Fitting a minibinder to aegerolysin Aa-Pri1

The starting design is a 94-residue minibinder that lays its third strand alongside a strand of the target, aegerolysin Aa-Pri1 from Hypocreales. All structures and outcomes here are computed, and none is measured.

Target: MAYAQWIILAIYNGLADGSITIKNVNLKLGKFFGESSMDYEMSADRINRKTIVTNETRYVRACGRAHSPSGTEGSLELYQADVKICKIYWSCPWGSKSNEFRIEDHDPTTSQYWVNCGPYSRESGAIGVVTLAIKPAWRYST

Starting binder: GKLTHRQEQFGNIELTMVLDEKGNIVELIMAADPSVKTEEDERLVMRFMRLFAESWNRSDPEGRERLLEQMRRDGRKAENSVEALRRMVRTLLQ

A model of the two together, with the target as the first chain:
């Protein structure tokens, strides 16, 4: 196995009423791969516009290309109907460079969604499996 | 002004604290929990958030760390979110 740069994004839908839709999938570097093997490339079309129903987890898996010093970099957006929940960005560069993972376009102070990610590797090498949970938010202001 | 965020977990209770430049809570955001079903449970959620924010804002840094440790213990002892809230409110009222 020659894929040292990879991410598996595990997206959990904790919303009570409605599916989360993956939109605007953009893969700048690398490839998406299927659950059976990192050698098995998947197109962005198989990910884009797919839905995640309540209490389900959907996986998005990306890695570098064999025999290429590219790593993986990309983004996708999550929606409930026409409401944007957030944008997810990842960068898992080839070489001894740091990884990046960001939740963008989500303001926890104003959003109706609670969005949180689990731990991931910020150092060189694979980002790893990143859990992302989306739930309704309850608020109290002082 | 400049706001920062701090994430905390007390058992099954997932909480984001929105903090001002002095570290005071200006807003609490809790992940909704489907086990919170009744009006009484909803009132308990709001009571917890109010008491926790008040206690935090009255505390110095050492008191804030003790508060977090107490809430984490109460959350760990609870079997579910409603029990965690009940335990934490009891502690905050002491």
């Amino acid at each position: 196995m020659a894929y040292a740069q990879w991410i598996i994004l595990a997206i959990y839908n904790g919303l009570a009423d409605g599916s989360i839709t993956i939109k605007n999938v953009n893969l700048k570097l690398g490839k998406f791969f299927g659950e059976s093997s990192m050698d098995y490339e998947m197109s962005a079309d198989r990910i884009n516009r797919k839905t995640i129903v309540t209490n389900e987890t959907r996986y998005v898996r990306a890695c570098g290309r064999a025999h290429s010093p590219s790593g993986t970099e990309g983004s996708l957006e999550l929606y409930q109907a026409d409401v944007k929940i957030c944008k997810i960005y990842w960068s898992c560069p080839w070489g001894s460079k740091s990884n990046e993972f960001r939740i963008e376009d989500h303001d926890p102070t104003t959003s109706q969604y609670w969005v949180n990610c689990g731990p991931y590797s910020r150092e060189s090498g694979a980002i790893g499996v990143v859990t992302l949970a989306i739930k309704p938010a309850w608020r109290y202001s002082t | 002004g400049k706001l920062t965020h701090r994430q905390e977990q007390f058992g099954n209770i997932e909480l984001t604290m929105v903090l001002d430049e002095k570290g005071n809570i200006v807003e609490l955001i809790m992940a909704a929990d489907p086990s919170v079903k009744t009006e009484e449970d909803e009132r308990l959620v709001m009571r917890f958030m109010r008491l926790f924010a008040e206690s935090w804002n009255r505390s110095d840094p050492e008191g804030r760390e003790r508060l977090l440790e107490q809430m984490r213990r109460d959350g760990r002892k609870a079997e579910n979110s409603v029990e965690a809230l009940r335990r934490m409110v009891r502690t905050l009222l002491q």

Binder Val26, Leu28, Met30 and Ala32 make backbone hydrogen bonds with target Thr142, Tyr140, Trp138 and Pro136, respectively. The binder's first helix covers Trp138 and Tyr140, while its Glu14 forms a salt bridge with target Lys135. Each mutation is made in the binder, on the working design, meaning the best so far.

Problem: What happens with glutamate in place of Gln7, leucine in place of Ile25 and serine in place of Ala32? The originals respectively graze target Trp114 and Asn116, hydrogen-bond to Thr142, and touch Pro136 and Trp138.

Solution: The design scores below the start. With no reliable pose, no single mutation can be blamed.

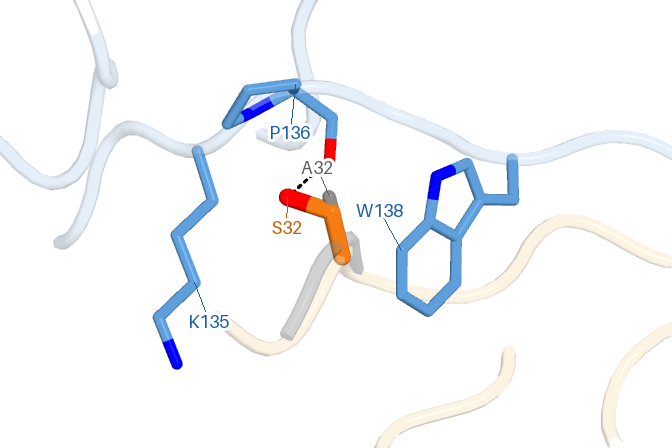
Serine in place of Ala32 near target Lys135, Pro136 and Trp138, with old side chains gray, new ones orange and target residues blue. Here and below, any dashes link polar atoms that lie close in one sampled model; the text follows the consensus of the predictions, so the two can differ.

Problem: What about glutamine in place of Leu28, methionine in place of Ala31 and glutamate in place of Asp33? Leu28 pairs with target Tyr140, Ala31 meets Trp114 and Lys135, and Asp33 touches Trp138.

Solution: This scores below the start, and its placement is too uncertain to say why.

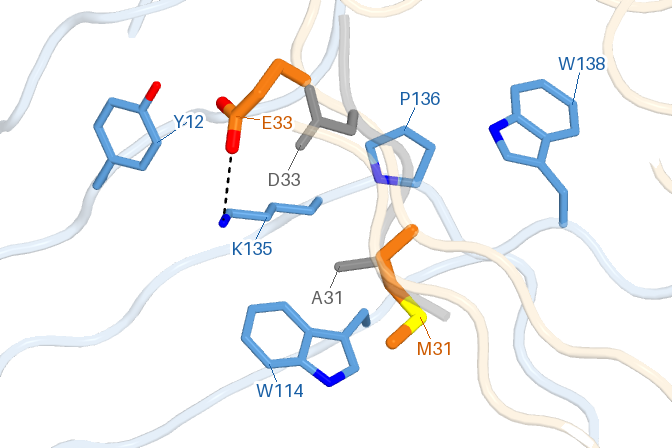
Methionine at 31 and glutamate at 33, with target Trp114, Lys135, Pro136 and Trp138.

Problem: Suppose we put methionine in place of Gln7, valine in place of Met30 and leucine in place of Asp33? The latter two positions rest against target Trp138.

Solution: Again the design scores below the start, without a dependable pose.

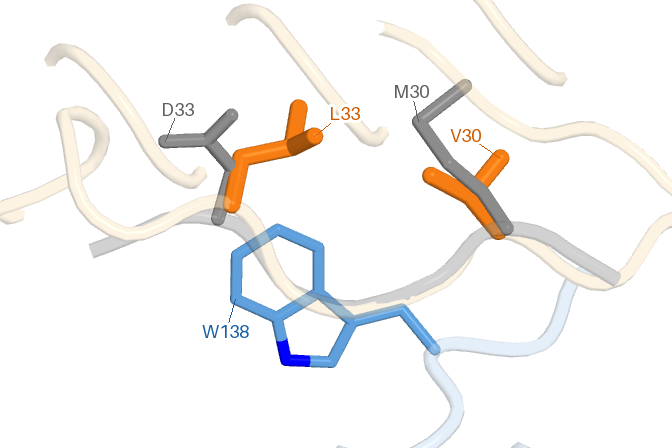
Valine at 30 and leucine at 33, with target Trp138.

Problem: How does tryptophan fare in place of Gln7, the first-strand residue that skims target Trp114?

Solution: It scores far above the start and becomes the working design. Trp7 packs against target Trp114, plausibly because a broad ring offers more nonpolar surface. Binder Ile29 also reaches Trp114, and Pro34 reaches target Gly14 and Ala16, although Ala32 loses its backbone bond.

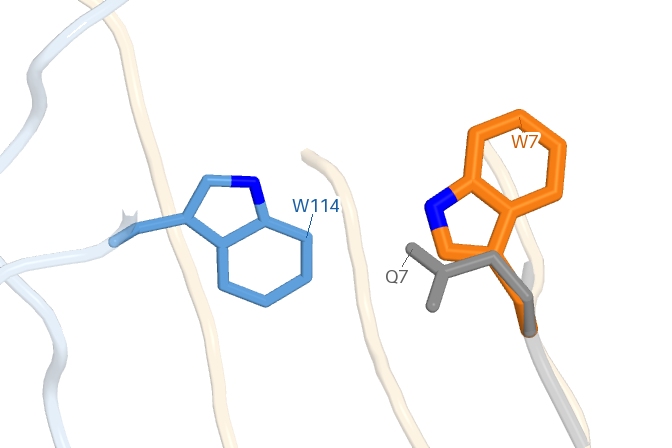
Tryptophan at 7 beside target Trp114, with the old binder laid onto the new pose.

Problem: What of phenylalanine in place of Ala32, which lies against target Trp138?

Solution: It scores below the working design. The ring touches Trp138, but binder Met30 stops packing there, suggesting that the two compete for room.

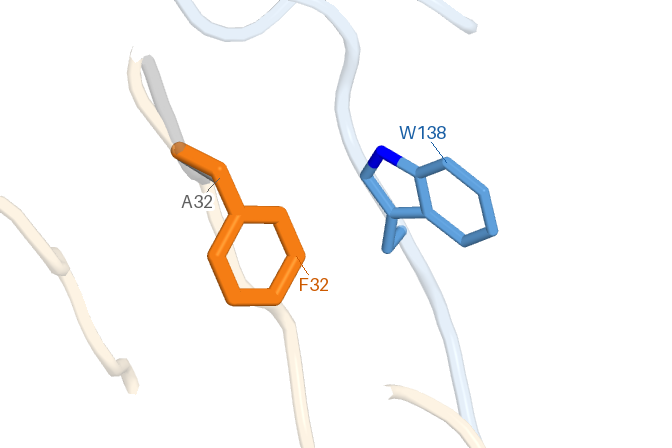
Phenylalanine at 32 with target Trp138.

Problem: Now take proline in place of Ala31, phenylalanine in place of Ala32 and glutamine in place of Asp33. The alanines touch target Trp114, Lys135 and Trp138, while Asp33 now has no lasting partner. What follows?

Solution: The design scores far below the working one. All three new residues touch the target, but binder Pro34 leaves target Gly14, Ala16 and Thr54, so its loop may be displaced.

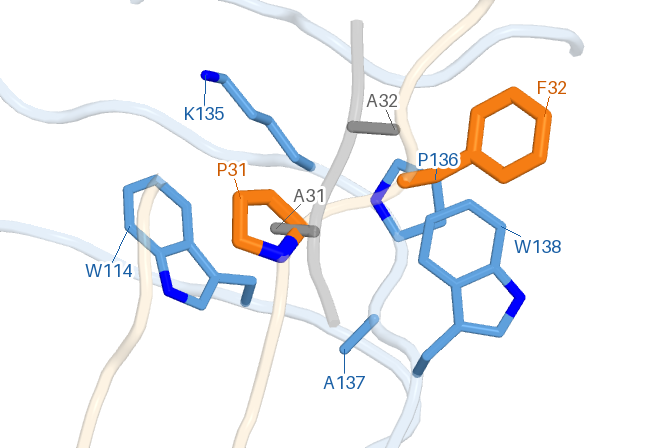
Proline at 31 and phenylalanine at 32, with target Trp114, Lys135, Pro136 and Trp138.

Problem: What comes of alanine in place of Ile25, isoleucine in place of Val26 and asparagine in place of Leu28? These positions bond through their backbones to target Thr142 and Tyr140.

Solution: The result scores far below the working design, with no trustworthy pose. Removing nonpolar bulk may unsettle the strand.

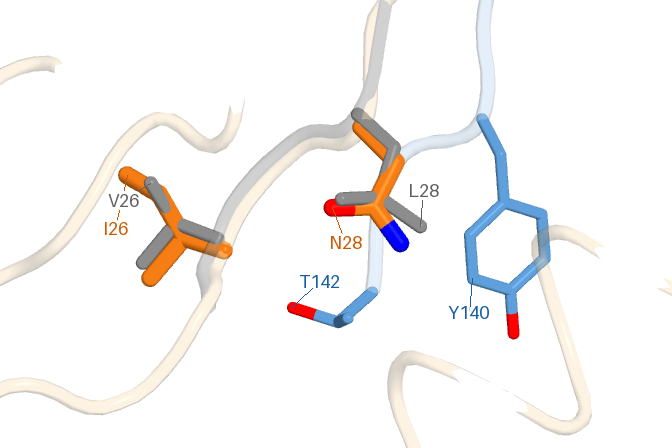
Isoleucine at 26 and asparagine at 28, laid onto the earlier pose near target Tyr140 and Thr142.

Problem: What does proline alone do in place of Ala31, next to target Trp114 and Lys135?

Solution: It scores below the working design. Pro31 keeps only Trp114, and binder Glu14 loses its salt bridge. Proline lacks a backbone hydrogen-bond donor and may distort the strand.

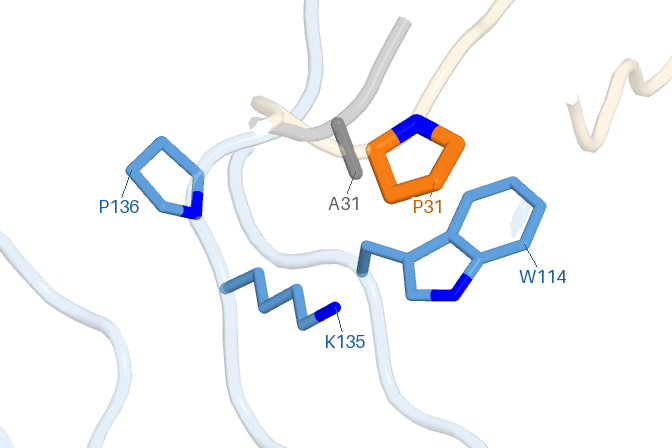
Proline at 31 with target Trp114, Lys135 and Pro136.

Problem: How about leucine in place of Thr16, which brushes target Trp114, and lysine in place of helix residue Glu42, which touches Trp138?

Solution: The pair scores level with the working design and is not kept. Leu16 packs against target Pro108 and Trp114, while Lys42 finds no regular partner and binder Pro34 loses contacts. Gains and losses may cancel.

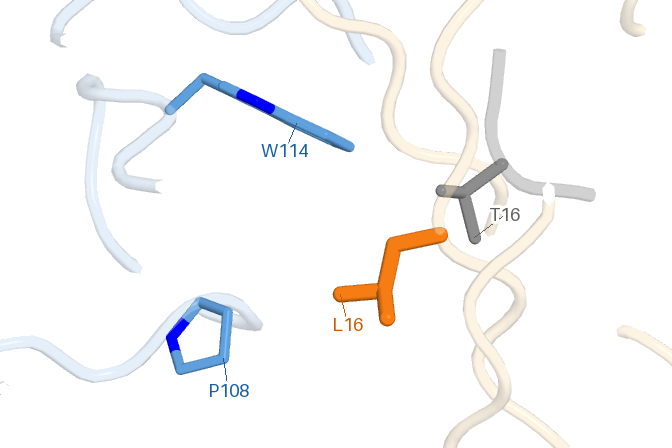
Leucine at 16 with target Pro108 and Trp114.

Problem: Consider leucine in place of Met30, proline in place of Ala31 and phenylalanine in place of Ala32, the stretch facing target Trp114, Lys135 and Trp138. Where does this land?

Solution: It scores far below the working design. Phe32 spreads over target Pro136, Ala137 and Trp138, but binder Glu14 loses its salt bridge and Pro34 loses contacts, as with the proline alone.

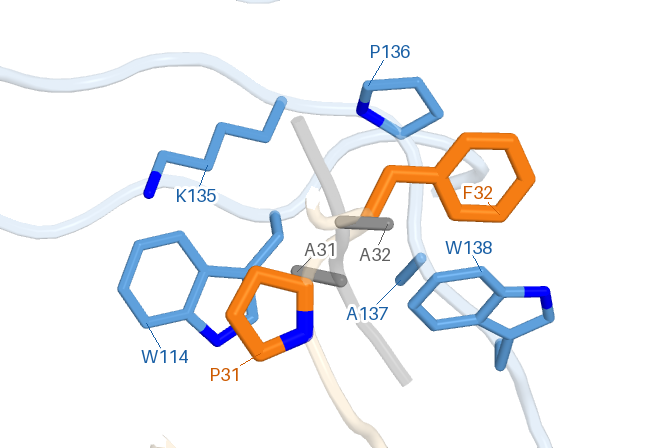
Proline at 31 and phenylalanine at 32, with target Trp114, Lys135, Pro136 and Trp138.

Problem: What changes with glutamine in place of Glu27, now only loosely touching target Arg139, Tyr140 and Ser141?

Solution: The design scores about even with the working one and is set aside. Gln27 is just as loosely engaged, so the charge seems dispensable.

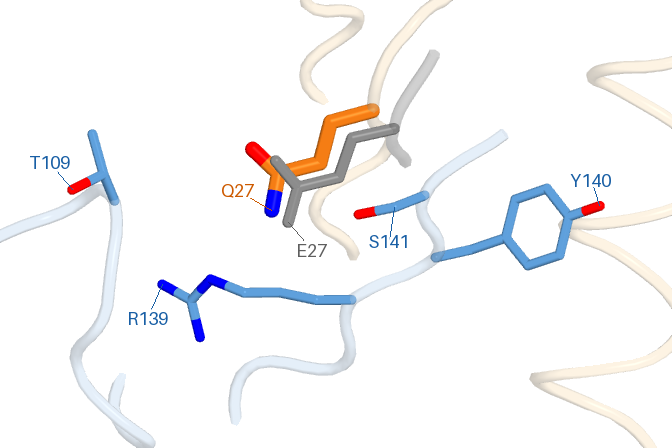
Glutamine at 27 with target Thr109, Arg139, Tyr140 and Ser141.

Problem: What if we use valine in place of Glu14, the partner of target Lys135 and Trp114, and glutamine in place of Leu28, opposite Tyr140?

Solution: This scores far below the working design. Val14 still touches Trp114 but cannot form a salt bridge. Gln28 keeps its backbone bond, yet binder Ala53 leaves Tyr140. Either mutation could be responsible.

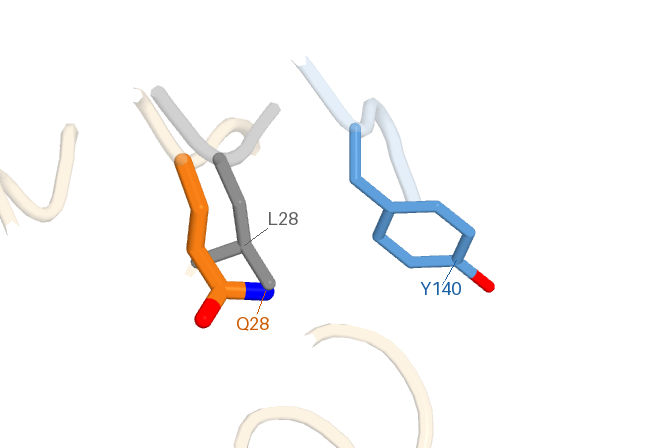
Glutamine at 28 with target Tyr140.

Problem: In the helix, Met49 spans target Trp138, Arg139 and Tyr140, and Arg50 leans on Tyr140. What follows from tyrosine in place of Met49 and lysine in place of Arg50?

Solution: The design scores far below the working one and has no convincing pose. A rigid ring may not fit where flexible methionine does, though the lysine could also matter.

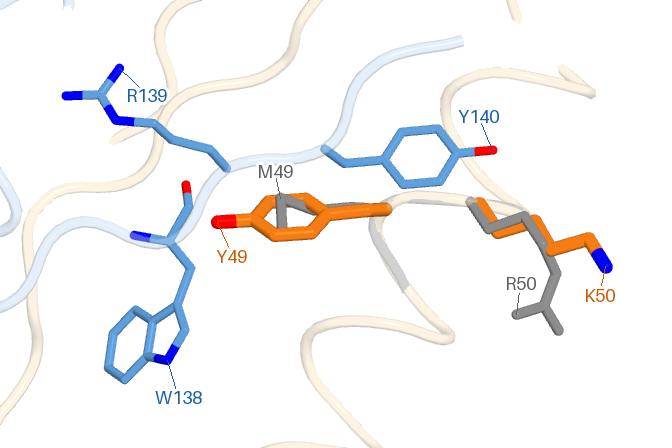
Tyrosine at 49 and lysine at 50, laid onto the earlier pose near target Trp138, Arg139 and Tyr140.

Problem: What about glutamine alone in place of Asp33, a loop residue without a regular target contact?

Solution: It scores below the working design. Gln33 finds no partner either, while binder Trp7 and Ile29 leave target Trp114. Any effect is probably indirect.

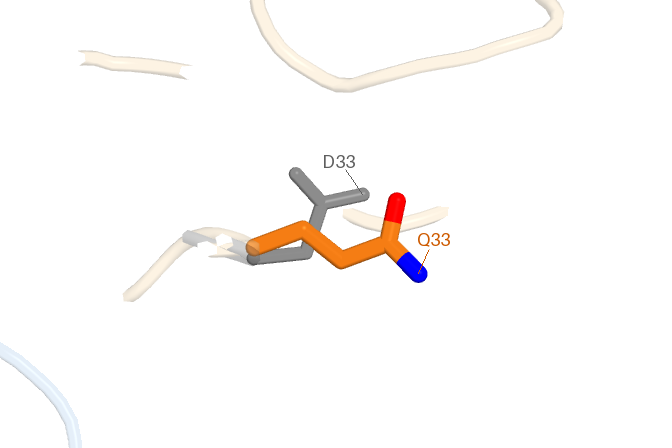
Glutamine at 33, with no target residue close enough to draw.

Problem: How does serine do in place of Pro34, which nestles against target Gly14, Ala16 and Thr54?

Solution: Serine scores below proline. It trades that packing for a hydrogen bond to target Asn55, apparently a poor exchange for a compact, rigid ring.

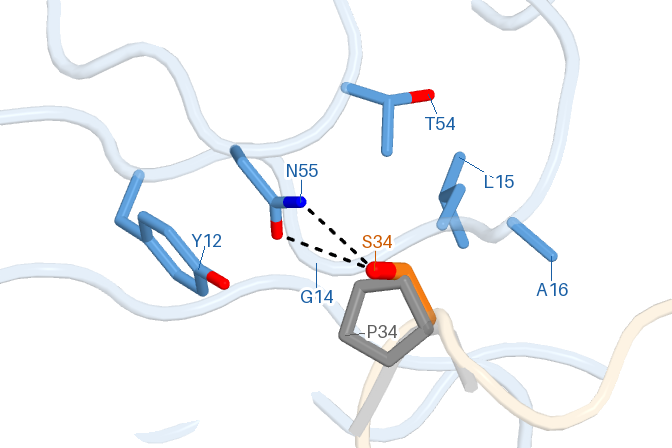
Serine at 34 with target Gly14, Ala16, Thr54 and Asn55.

Problem: Take tyrosine in place of Val26, leucine in place of Met49 and phenylalanine in place of Asn57. Val26 bonds to target Thr142, Asn57 grazes it, and Met49 covers Trp138 through Tyr140. What results?

Solution: The design scores roughly level with the working one, which stays. Tyr26 loses the backbone bonds, Leu49 keeps only Tyr140, and Phe57 has no lasting contact. Binder Leu28 gains packing on Tyr140, but the contacts hardly explain the tie.

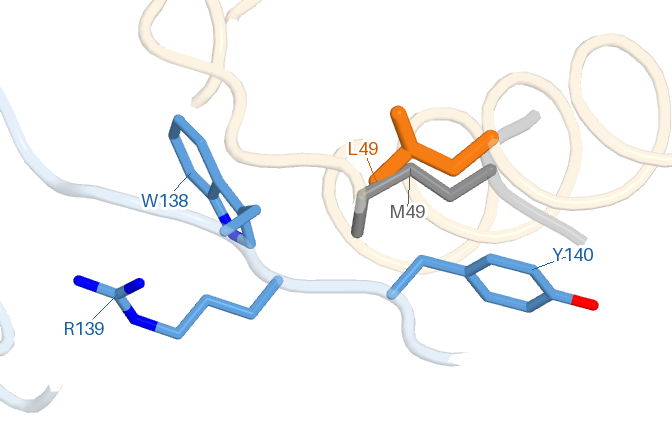
Leucine at 49 with target Trp138, Arg139 and Tyr140.

Problem: What happens with leucine in place of Met30 and phenylalanine in place of Ala32, both neighbors of target Trp138?

Solution: The pair scores above the working design and replaces it. Leu30 keeps only its backbone bond, Phe32 packs against target Pro136 and Trp138, and binder Met46 reaches Trp138. Since phenylalanine alone did harm, the shorter leucine probably makes room for it.

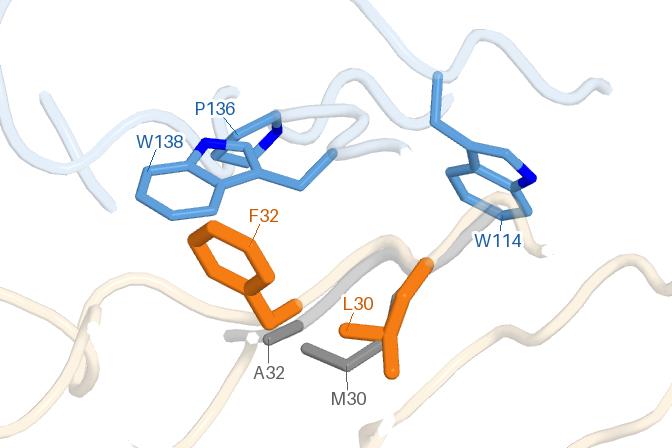
Leucine at 30 and phenylalanine at 32, with target Trp114, Pro136 and Trp138.

Problem: What of serine in place of Asn12, methionine in place of Glu27 and lysine in place of Glu42? The first two lightly touch target Lys135 and the Arg139 region, respectively, and the third rests on Trp138.

Solution: This scores above the working design and is kept. Ser12 makes a backbone hydrogen bond to Lys135, Met27 packs along Arg139, and Lys42 stays on Trp138. Methionine may suit arginine's nonpolar stem, but the credit cannot be divided.

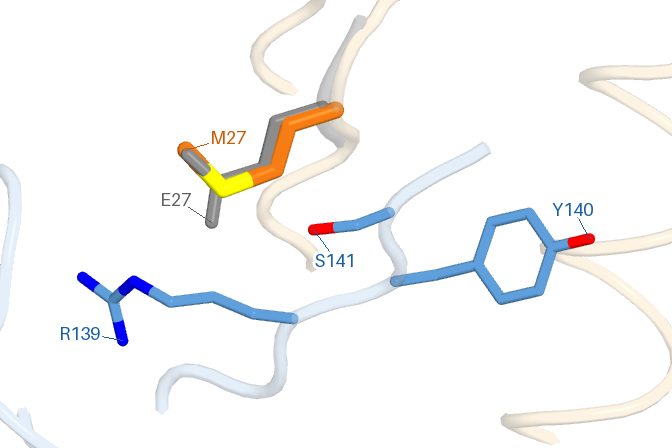
Methionine at 27 with target Arg139, Tyr140 and Ser141.

That design is the best overall. It carries Trp7, Ser12, Met27, Leu30, Phe32 and Lys42, and scores far above the start, with a confidently predicted interface.

Final binder: GKLTHRWEQFGSIELTMVLDEKGNIVMLILAFDPSVKTEEDKRLVMRFMRLFAESWNRSDPEGRERLLEQMRRDGRKAENSVEALRRMVRTLLQ

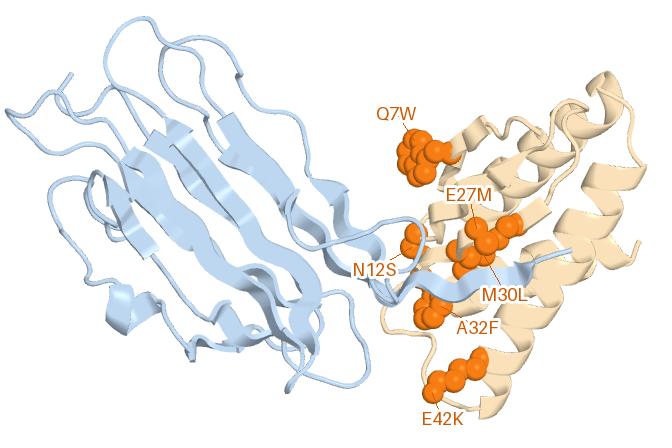
The final complex, target pale blue and binder pale orange, with changed side chains as orange spheres.

The predictions favor a binder strand whose positions 26, 28 and 30 pair with target Thr142, Tyr140 and Trp138. Largely nonpolar side chains cover the two rings: Phe32, if accompanied by Leu30, and helix residues Val45, Met46, Met49 and Ala53, helped by Lys42 and Arg50. Binder Met27 and Ile29 line target Arg139.

They also favor an acid at binder position 14 facing target Lys135, alanine at 31, aspartate at 33 and proline at 34. Tryptophan at 7 brings the largest predicted gain, though its packing on target Trp114 is not among the final design's firm contacts. The models argue against proline at 31 and, less surely because they were tested only in combinations, polar residues at 28 and tyrosine at 49.